# A nanobody against methylated-DNA--[protein]-cysteine S-methyltransferase

The starting design is a nanobody that rests its three CDR loops and part of its framework against the target, the DNA repair protein methylated-DNA--[protein]-cysteine S-methyltransferase. All structures and binding effects here are computed, not measured.

Target sequence: MPVAIFQKAVWEATKQVPRGKVTTYAAIAKFIGRPRAARAVGNALNKNPYSPKVPCHRVVKSNGSLGGFAGGARKKKQFLEREGVKIRNNKVIDFGEKILNII

Starting design: DVQLVESGGGLVQPGGSLRLSCAASGFTFSDYIMGWFRQAPGKEREFIGSISTGGGKAFYAVSEKGRFTISRDNSKNTLYLQMNSLRPEDTAVYYCAAHSLLSSSPDWEYWGQGTLVTVSS

The predicted pose of the binder on its target:
Amino acid sequence: MPVAIFQKAVWEATKQVPRGKVTTYAAIAKFIGRPRAARAVGNALNKNPYSPKVPCHRVVKSNGSLGGFAGGARKKKQFLEREGVKIRNNKVIDFGEKILNII
Amino acid sequence: DVQLVESGGGLVQPGGSLRLSCAASGFTFSDYIMGWFRQAPGKEREFIGSISTGGGKAFYAVSEKGRFTISRDNSKNTLYLQMNSLRPEDTAVYYCAAHSLLSSSPDWEYWGQGTLVTVSS
């Protein structure tokens, strides 16, 4: 899969995640048909252009920890908490209720 | 102007099926991620699922447990929700929503007015 197509697929999948919910790097990778590419998903989210704006803050690690964010972990926490997703000790509270399933 | 108009709601027996439609106008439908939400009386709006611009990939909320299927027909500017094995707890107003890949906002831009689904014996 060409890099530009991979990056667009990651951004499109991420835009599907609504306010108040999260998904994981691994779930995005699985969703786009590249289940072993979670690290590359993280890289694509870091390279997100200023337009369109992709809600990268809604993508976290599989264990519920925040992971990286271009604006830093503090800003990622602020964005999530503004949306009703509480963070304690760098992890999503009630992660099982906040995470989306891939079917 | 942008319009999203849901239809297909109504009264259905438990265990029944319904197919909802959302007719879109006023924008290039194929450029938008589409989604379904619902709101039951006294509850917050709940995400059901979303579908990619091309219609090949979808996310679903855990609560629907595989009973719902989202699809779209870009040639007809229409989004669909197939609901099977309906239960009384599925009673809600169902909304379609649109989100542009080009939008500067992470929030969904356009919303329909909703269609009521009542599941009752």

Numbering runs sequentially along each chain, without an antibody scheme. The binder's I33, S50 and T53 meet a target helix bearing E12, K15 and Q16, while framework residues F37 and F47 cover target P18. In CDR3, D107 forms salt bridges with target R19 and R58.

## CDR3 and the aromatic face of CDR2

Is P106W a good idea or a bad one for binding? A good one: predicted affinity rises sharply. In CDR3, proline touches only target P55. Tryptophan spreads across target K53, V54, P55, H57 and F79 and hydrogen-bonds to the V54 backbone, probably covering a surface that proline is too small to reach. P106W is carried forward.

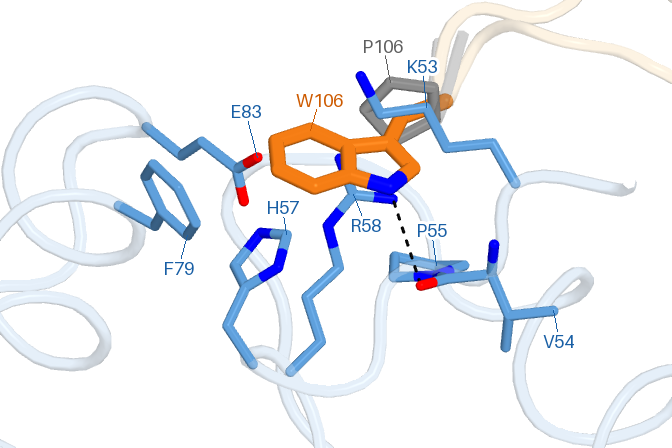
P106W beside target K53, V54, P55, H57 and F79, with the old side chain gray, the new one orange and the target blue. Throughout, dashed lines are the polar contacts of just the one model drawn; only those that persist from model to model count as bonds in the text.

Say we engineer in F59L and S105F: gain, loss or no real change? A large predicted loss. Leucine gives up the ring's contact with target F31, and the new F105 finds no steady partner. Binder A58 and Y60 also lose backbone hydrogen bonds to the target's tail. Lost aromatic packing may contribute, and neither mutation is kept.

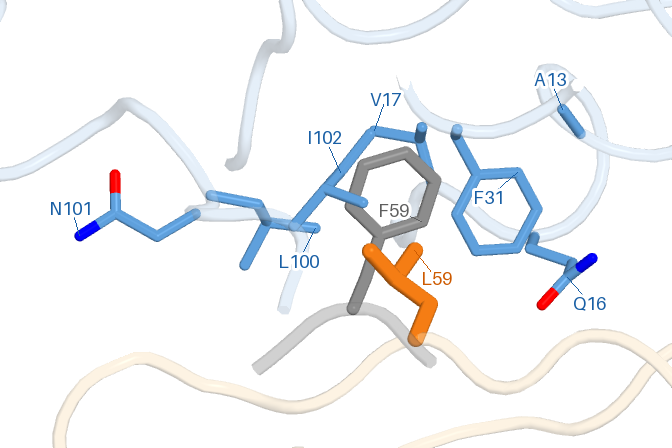
F59L among target Q16, F31, L100 and I102.

## The Q16 helix and the loop around target K53

Does the I33W, T53R, W108E variant bind more tightly than the best design so far? No, it is predicted to bind far less tightly. The original residues all contact the target's Q16 helix, with threonine hydrogen-bonding to E12. The variant cannot be placed reliably, so crowding by the larger side chains is only a guess.

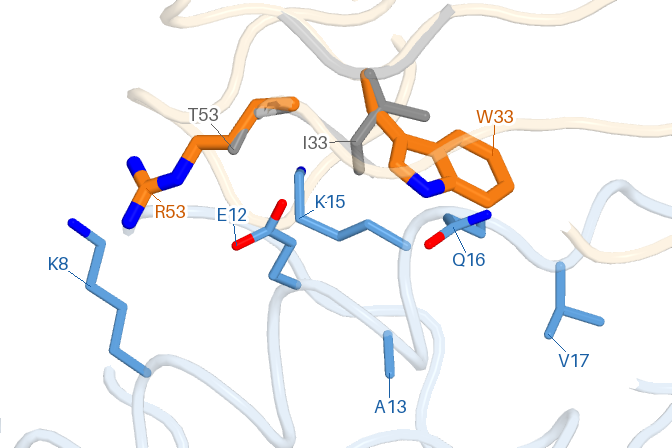
I33W and T53R, laid onto the earlier pose, near target E12, K15 and Q16.

Might I33Q, A58D, L102N and S104R be expected to weaken binding? Yes, much poorer binding is expected. Beforehand, binder I33 lies against the helix, A58 pairs backbones with target I103, and the other two only graze the target. All four become more polar or charged, but no dependable complex emerges to show which matters.

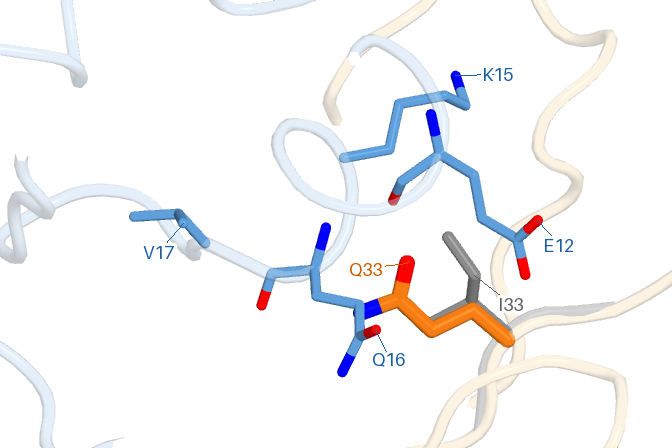
I33Q, overlaid on the earlier pose, beside target E12, K15 and Q16.

How about I51V with S103E, good idea or bad? Bad: predicted binding drops steeply. Binder position 51 skims target Q16 either way. Position 103 trades its backbone pairing with target K53 for a hydrogen bond to target K15, which suggests an unfavorable shift in CDR3.

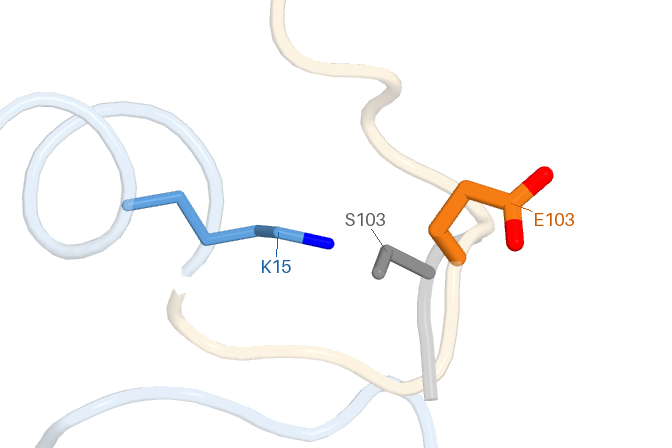
S103E next to target K15.

Suppose we introduce I33R, S50L and W108D: does binding gain, lose or hold? It loses heavily in the prediction, with no clear placement on the target. All three original residues touch target Q16, and the serine also hydrogen-bonds to it. Leucine lacks that hydroxyl and arginine may repel target K15, though neither effect is isolated.

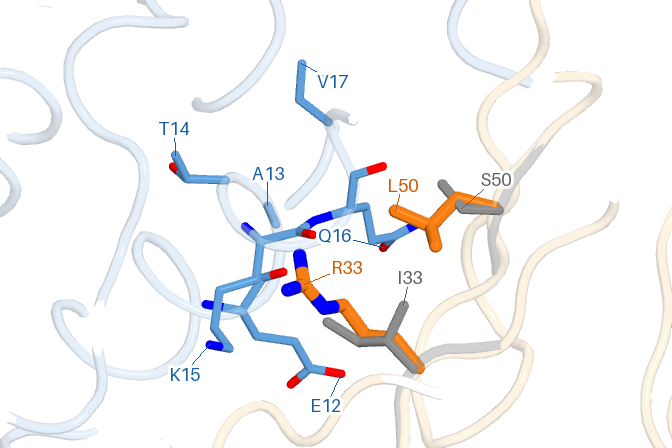
I33R and S50L, set onto the earlier pose, against target E12, K15 and Q16.

Does the L102S, S104D variant bind more tightly than the best design so far? Yes, its predicted binding is tighter. Binder position 102 stays marginal, while 104 goes from brushing target K53 to hydrogen-bonding with target S51. Polar side chains may suit this edge, even though binder T53 loses its hydrogen bonds to target E12. Both mutations are kept.

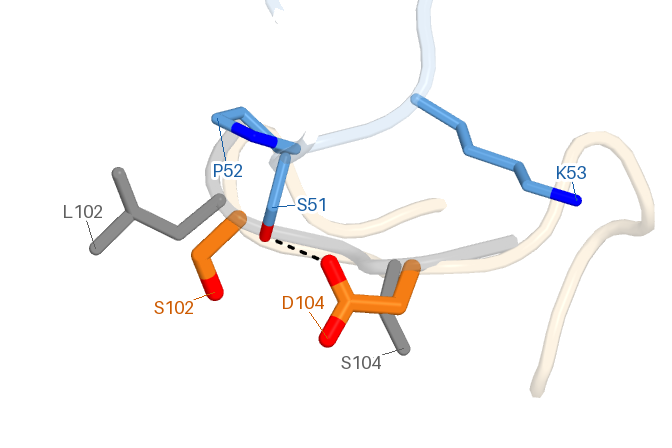
L102S and S104D beside target S51, P52 and K53.

Might the I33H, K57V, W106M variant bind more poorly? Yes, it is expected to bind far more poorly. It replaces the isoleucine on target K15 and Q16, the lysine on target F31 and the tryptophan around target P55. Disturbing these separate patches together may be why no convincing arrangement appears.

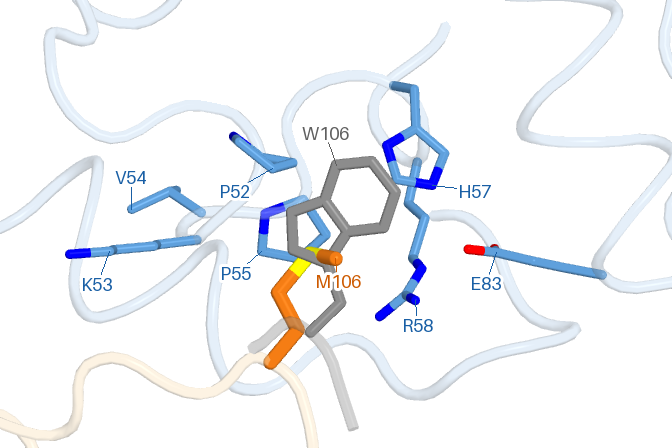
W106M near target K53, V54, P55 and H57.

Is pairing I33P with W106F a good idea or a bad one? A bad one: modelled binding drops. Proline stays on the helix, touching target E12 in place of K15, while binder S50 and S52 lose hydrogen bonds to target Q16. Phenylalanine keeps much of tryptophan's packing but misses target F79 and has no ring NH for the V54 backbone. Either mutation could be responsible.

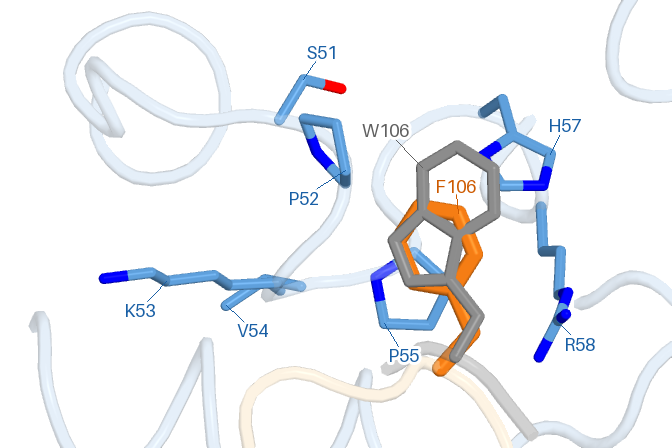
W106F against target K53, V54, P55 and H57.

## CDR2 along target E12 and F31

Say we build in K57R, F59Y and S103G: gain, loss or no real change? A predicted gain. Tyrosine keeps phenylalanine's contacts, adds packing with target A13, V17 and T23, and hydrogen-bonds to T23 and the A13 backbone. Its hydroxyl plausibly satisfies polar groups in a largely hydrophobic pocket. Arginine retains target F31 and bonds through its backbone to target Q16, while glycine preserves the backbone pairing with target K53. All three go forward and share the credit.

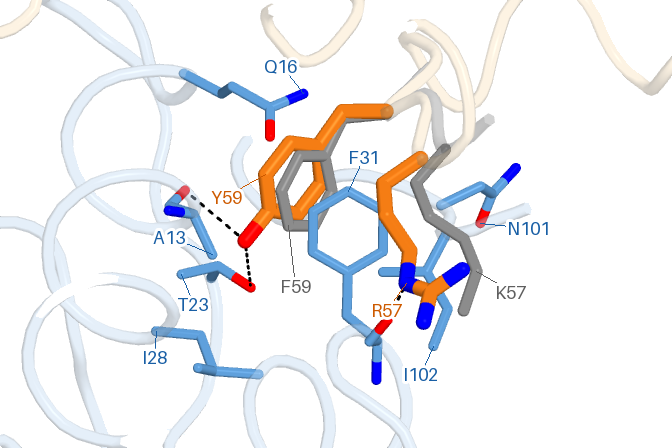
F59Y and K57R among target A13, Q16, T23 and F31.

Does the R57I, A58I, W108S variant bind more tightly than the best design so far? No, computed binding is far weaker. Binder R57 previously holds target Q16 and F31, A58 pairs with target I103, and W108 makes only glancing contact. With no trustworthy structure for the variant, the cause stays open.

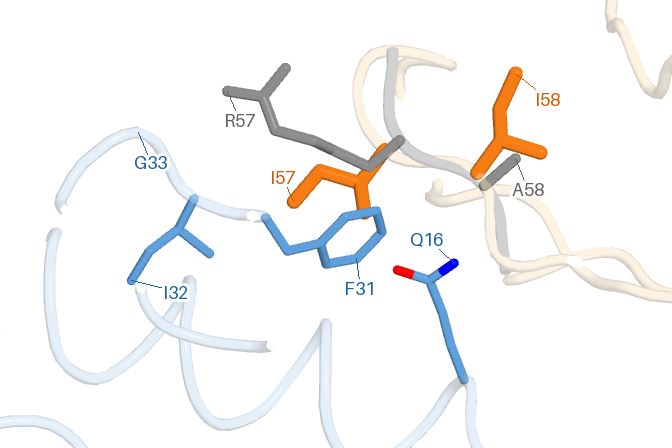
R57I and A58I, laid onto the earlier pose, near target Q16, F31 and I32.

Should we expect poorer binding from T53S with G54L? Yes, poorer binding is predicted. Serine keeps threonine's hydrogen bonds to target E12, and leucine just brushes E12 where glycine has no steady contact. Binder R57 and Y59 lose hydrogen bonds to target Q16 and A13 respectively, so replacing the flexible glycine may strain CDR2.

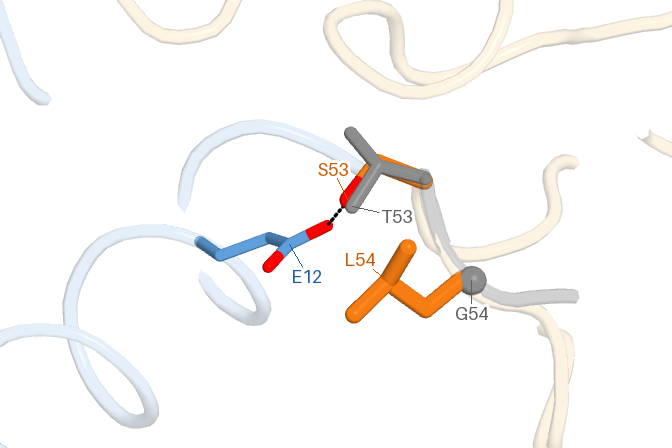
T53S and G54L beside target E12.

## Around target K15, Q16 and P18

Is W108L alone a good idea or a bad one? A bad one: predicted affinity falls sharply, and the binder's placement becomes uncertain. Tryptophan only skims target K15, Q16 and P18, so its contacts do not explain the loss. An aromatic ring here may support the shape of CDR3.

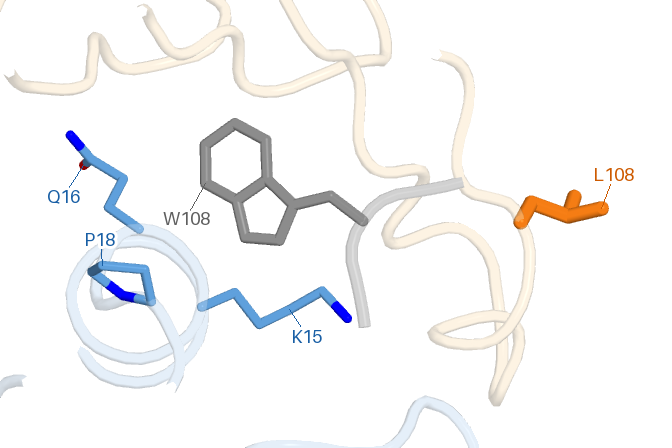
W108L, overlaid on the earlier pose, near target K15, Q16 and P18.

Say we make just I33L: gain, loss or no real change? A large computed loss. Isoleucine nestles against target E12, K15 and Q16, whereas the leucine variant has no reliable fit. The two match in size and are both hydrophobic, so where the side chain branches probably matters.

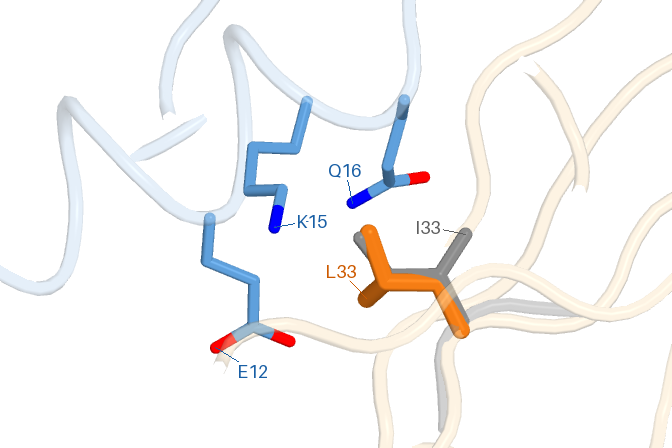
I33L against target E12, K15 and Q16.

## The target's F31 pocket and S51 loop

Does the Y59I, S102M variant bind more tightly than the best design so far? No, less tightly, by prediction. Isoleucine keeps target Q16, F31, L100 and I102 but loses tyrosine's hydrogen bonds and its reach to target A13, V17 and T23. Methionine sits more firmly on target P52 than serine does, apparently without making up the difference.

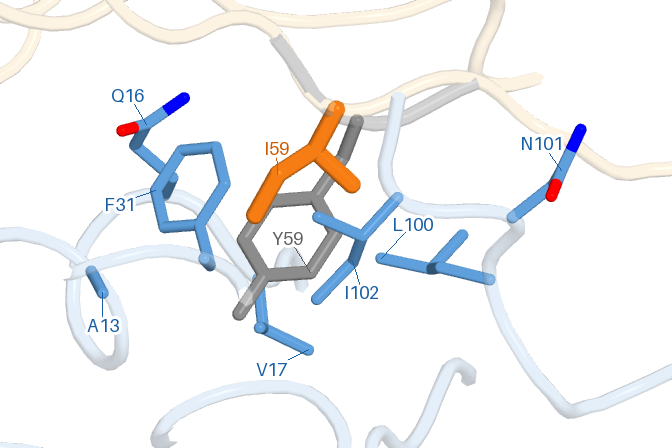
Y59I among target A13, Q16, F31 and I102.

Might S50Y, R57I, A58F and Y59S together bind more poorly? Yes, far poorer binding is expected, and no credible complex results. The original residues grip target Q16, F31 and the tail. Putting rings at two small positions while removing one from the pocket probably spoils the fit.

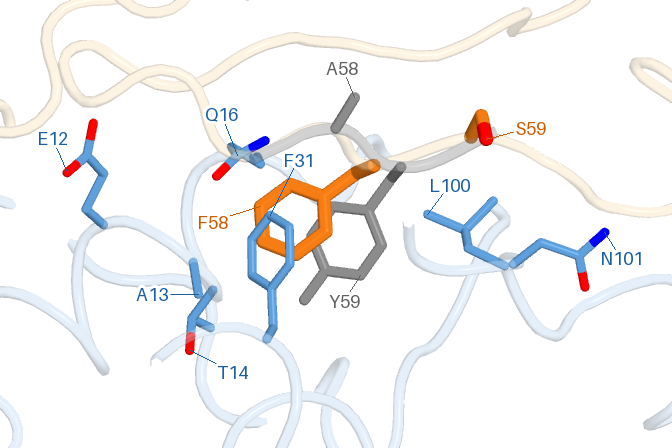
Y59S and A58F, set onto the earlier pose, near target A13, Q16, F31 and N101.

What about Y59W, L101I, D104E and W106M, good idea or bad? Bad: modelled binding drops greatly. Binder W59 contacts the pocket widely but lacks the hydrogen bond to target T23, and M106 misses target F79. Binder position 101 still touches target E12 and 104 stays peripheral, while G103 loses its pairing with target K53. No single mutation can take the blame.

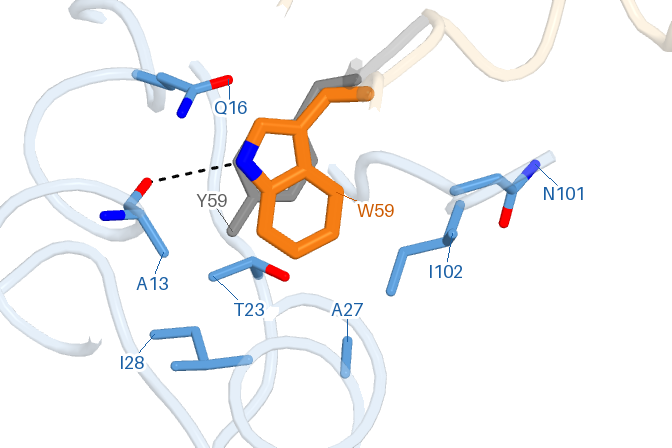
Y59W among target A13, Q16, T23, A27 and I28.

Suppose we engineer in T53S, S100D, D104Q and W108F: gain, loss or no real change? A predicted gain. Binder S53 and D100 preserve hydrogen bonds to target E12 and K15 respectively. Glutamine bonds to target S51, whereas the aspartate by now only grazes target K53. Phenylalanine keeps a lightly touching ring at 108, and binder W106 and D107 gain polar contacts with target R58. The benefit belongs to the set, and all four are kept.

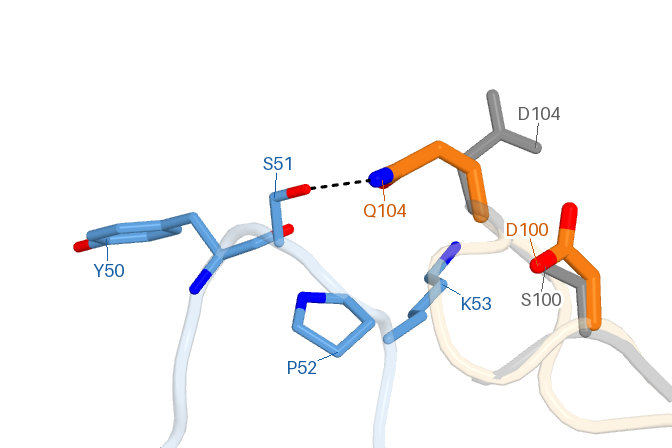
D104Q and S100D with target Y50, S51, P52 and K53.

## The whole interface

That variant is the best overall, with a confidently modelled interface and far better predicted binding than the start. It carries T53S, K57R, F59Y, S100D, L102S, S103G, S104Q, P106W and W108F.

Final design: DVQLVESGGGLVQPGGSLRLSCAASGFTFSDYIMGWFRQAPGKEREFIGSISSGGGRAYYAVSEKGRFTISRDNSKNTLYLQMNSLRPEDTAVYYCAAHDLSGQSWDFEYWGQGTLVTVSS

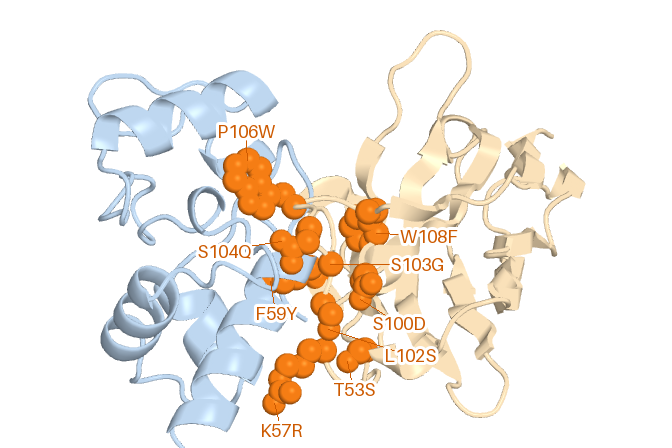
The final complex, with the target pale blue, the binder pale orange and side chains that differ from the start as orange spheres.

The predictions favor a binder that holds the target's Q16 helix and sets an aromatic side chain into each of two nearby patches. Tryptophan at 106, covering target P55, H57 and F79, is the only gain traced to a single mutation. Tyrosine at 59 appears to suit the target's F31 pocket by combining packing with hydrogen bonds.

Along the helix, they favor isoleucine at binder position 33, serine at 50 and a small hydroxyl side chain at 53. Support comes from a long basic residue at 57 against target F31, a small residue at 103 pairing with target K53, a polar residue at 104 that reaches target S51, and aspartate at 107 facing target R19 and R58.

They argue against replacing binder I33, even with leucine, and against removing the aromatic ring at 108, however little it touches the target. Shrinking 59 or 106 and adding bulk at 50, 54 or 58 also look unfavorable, though that evidence comes only from combined mutations.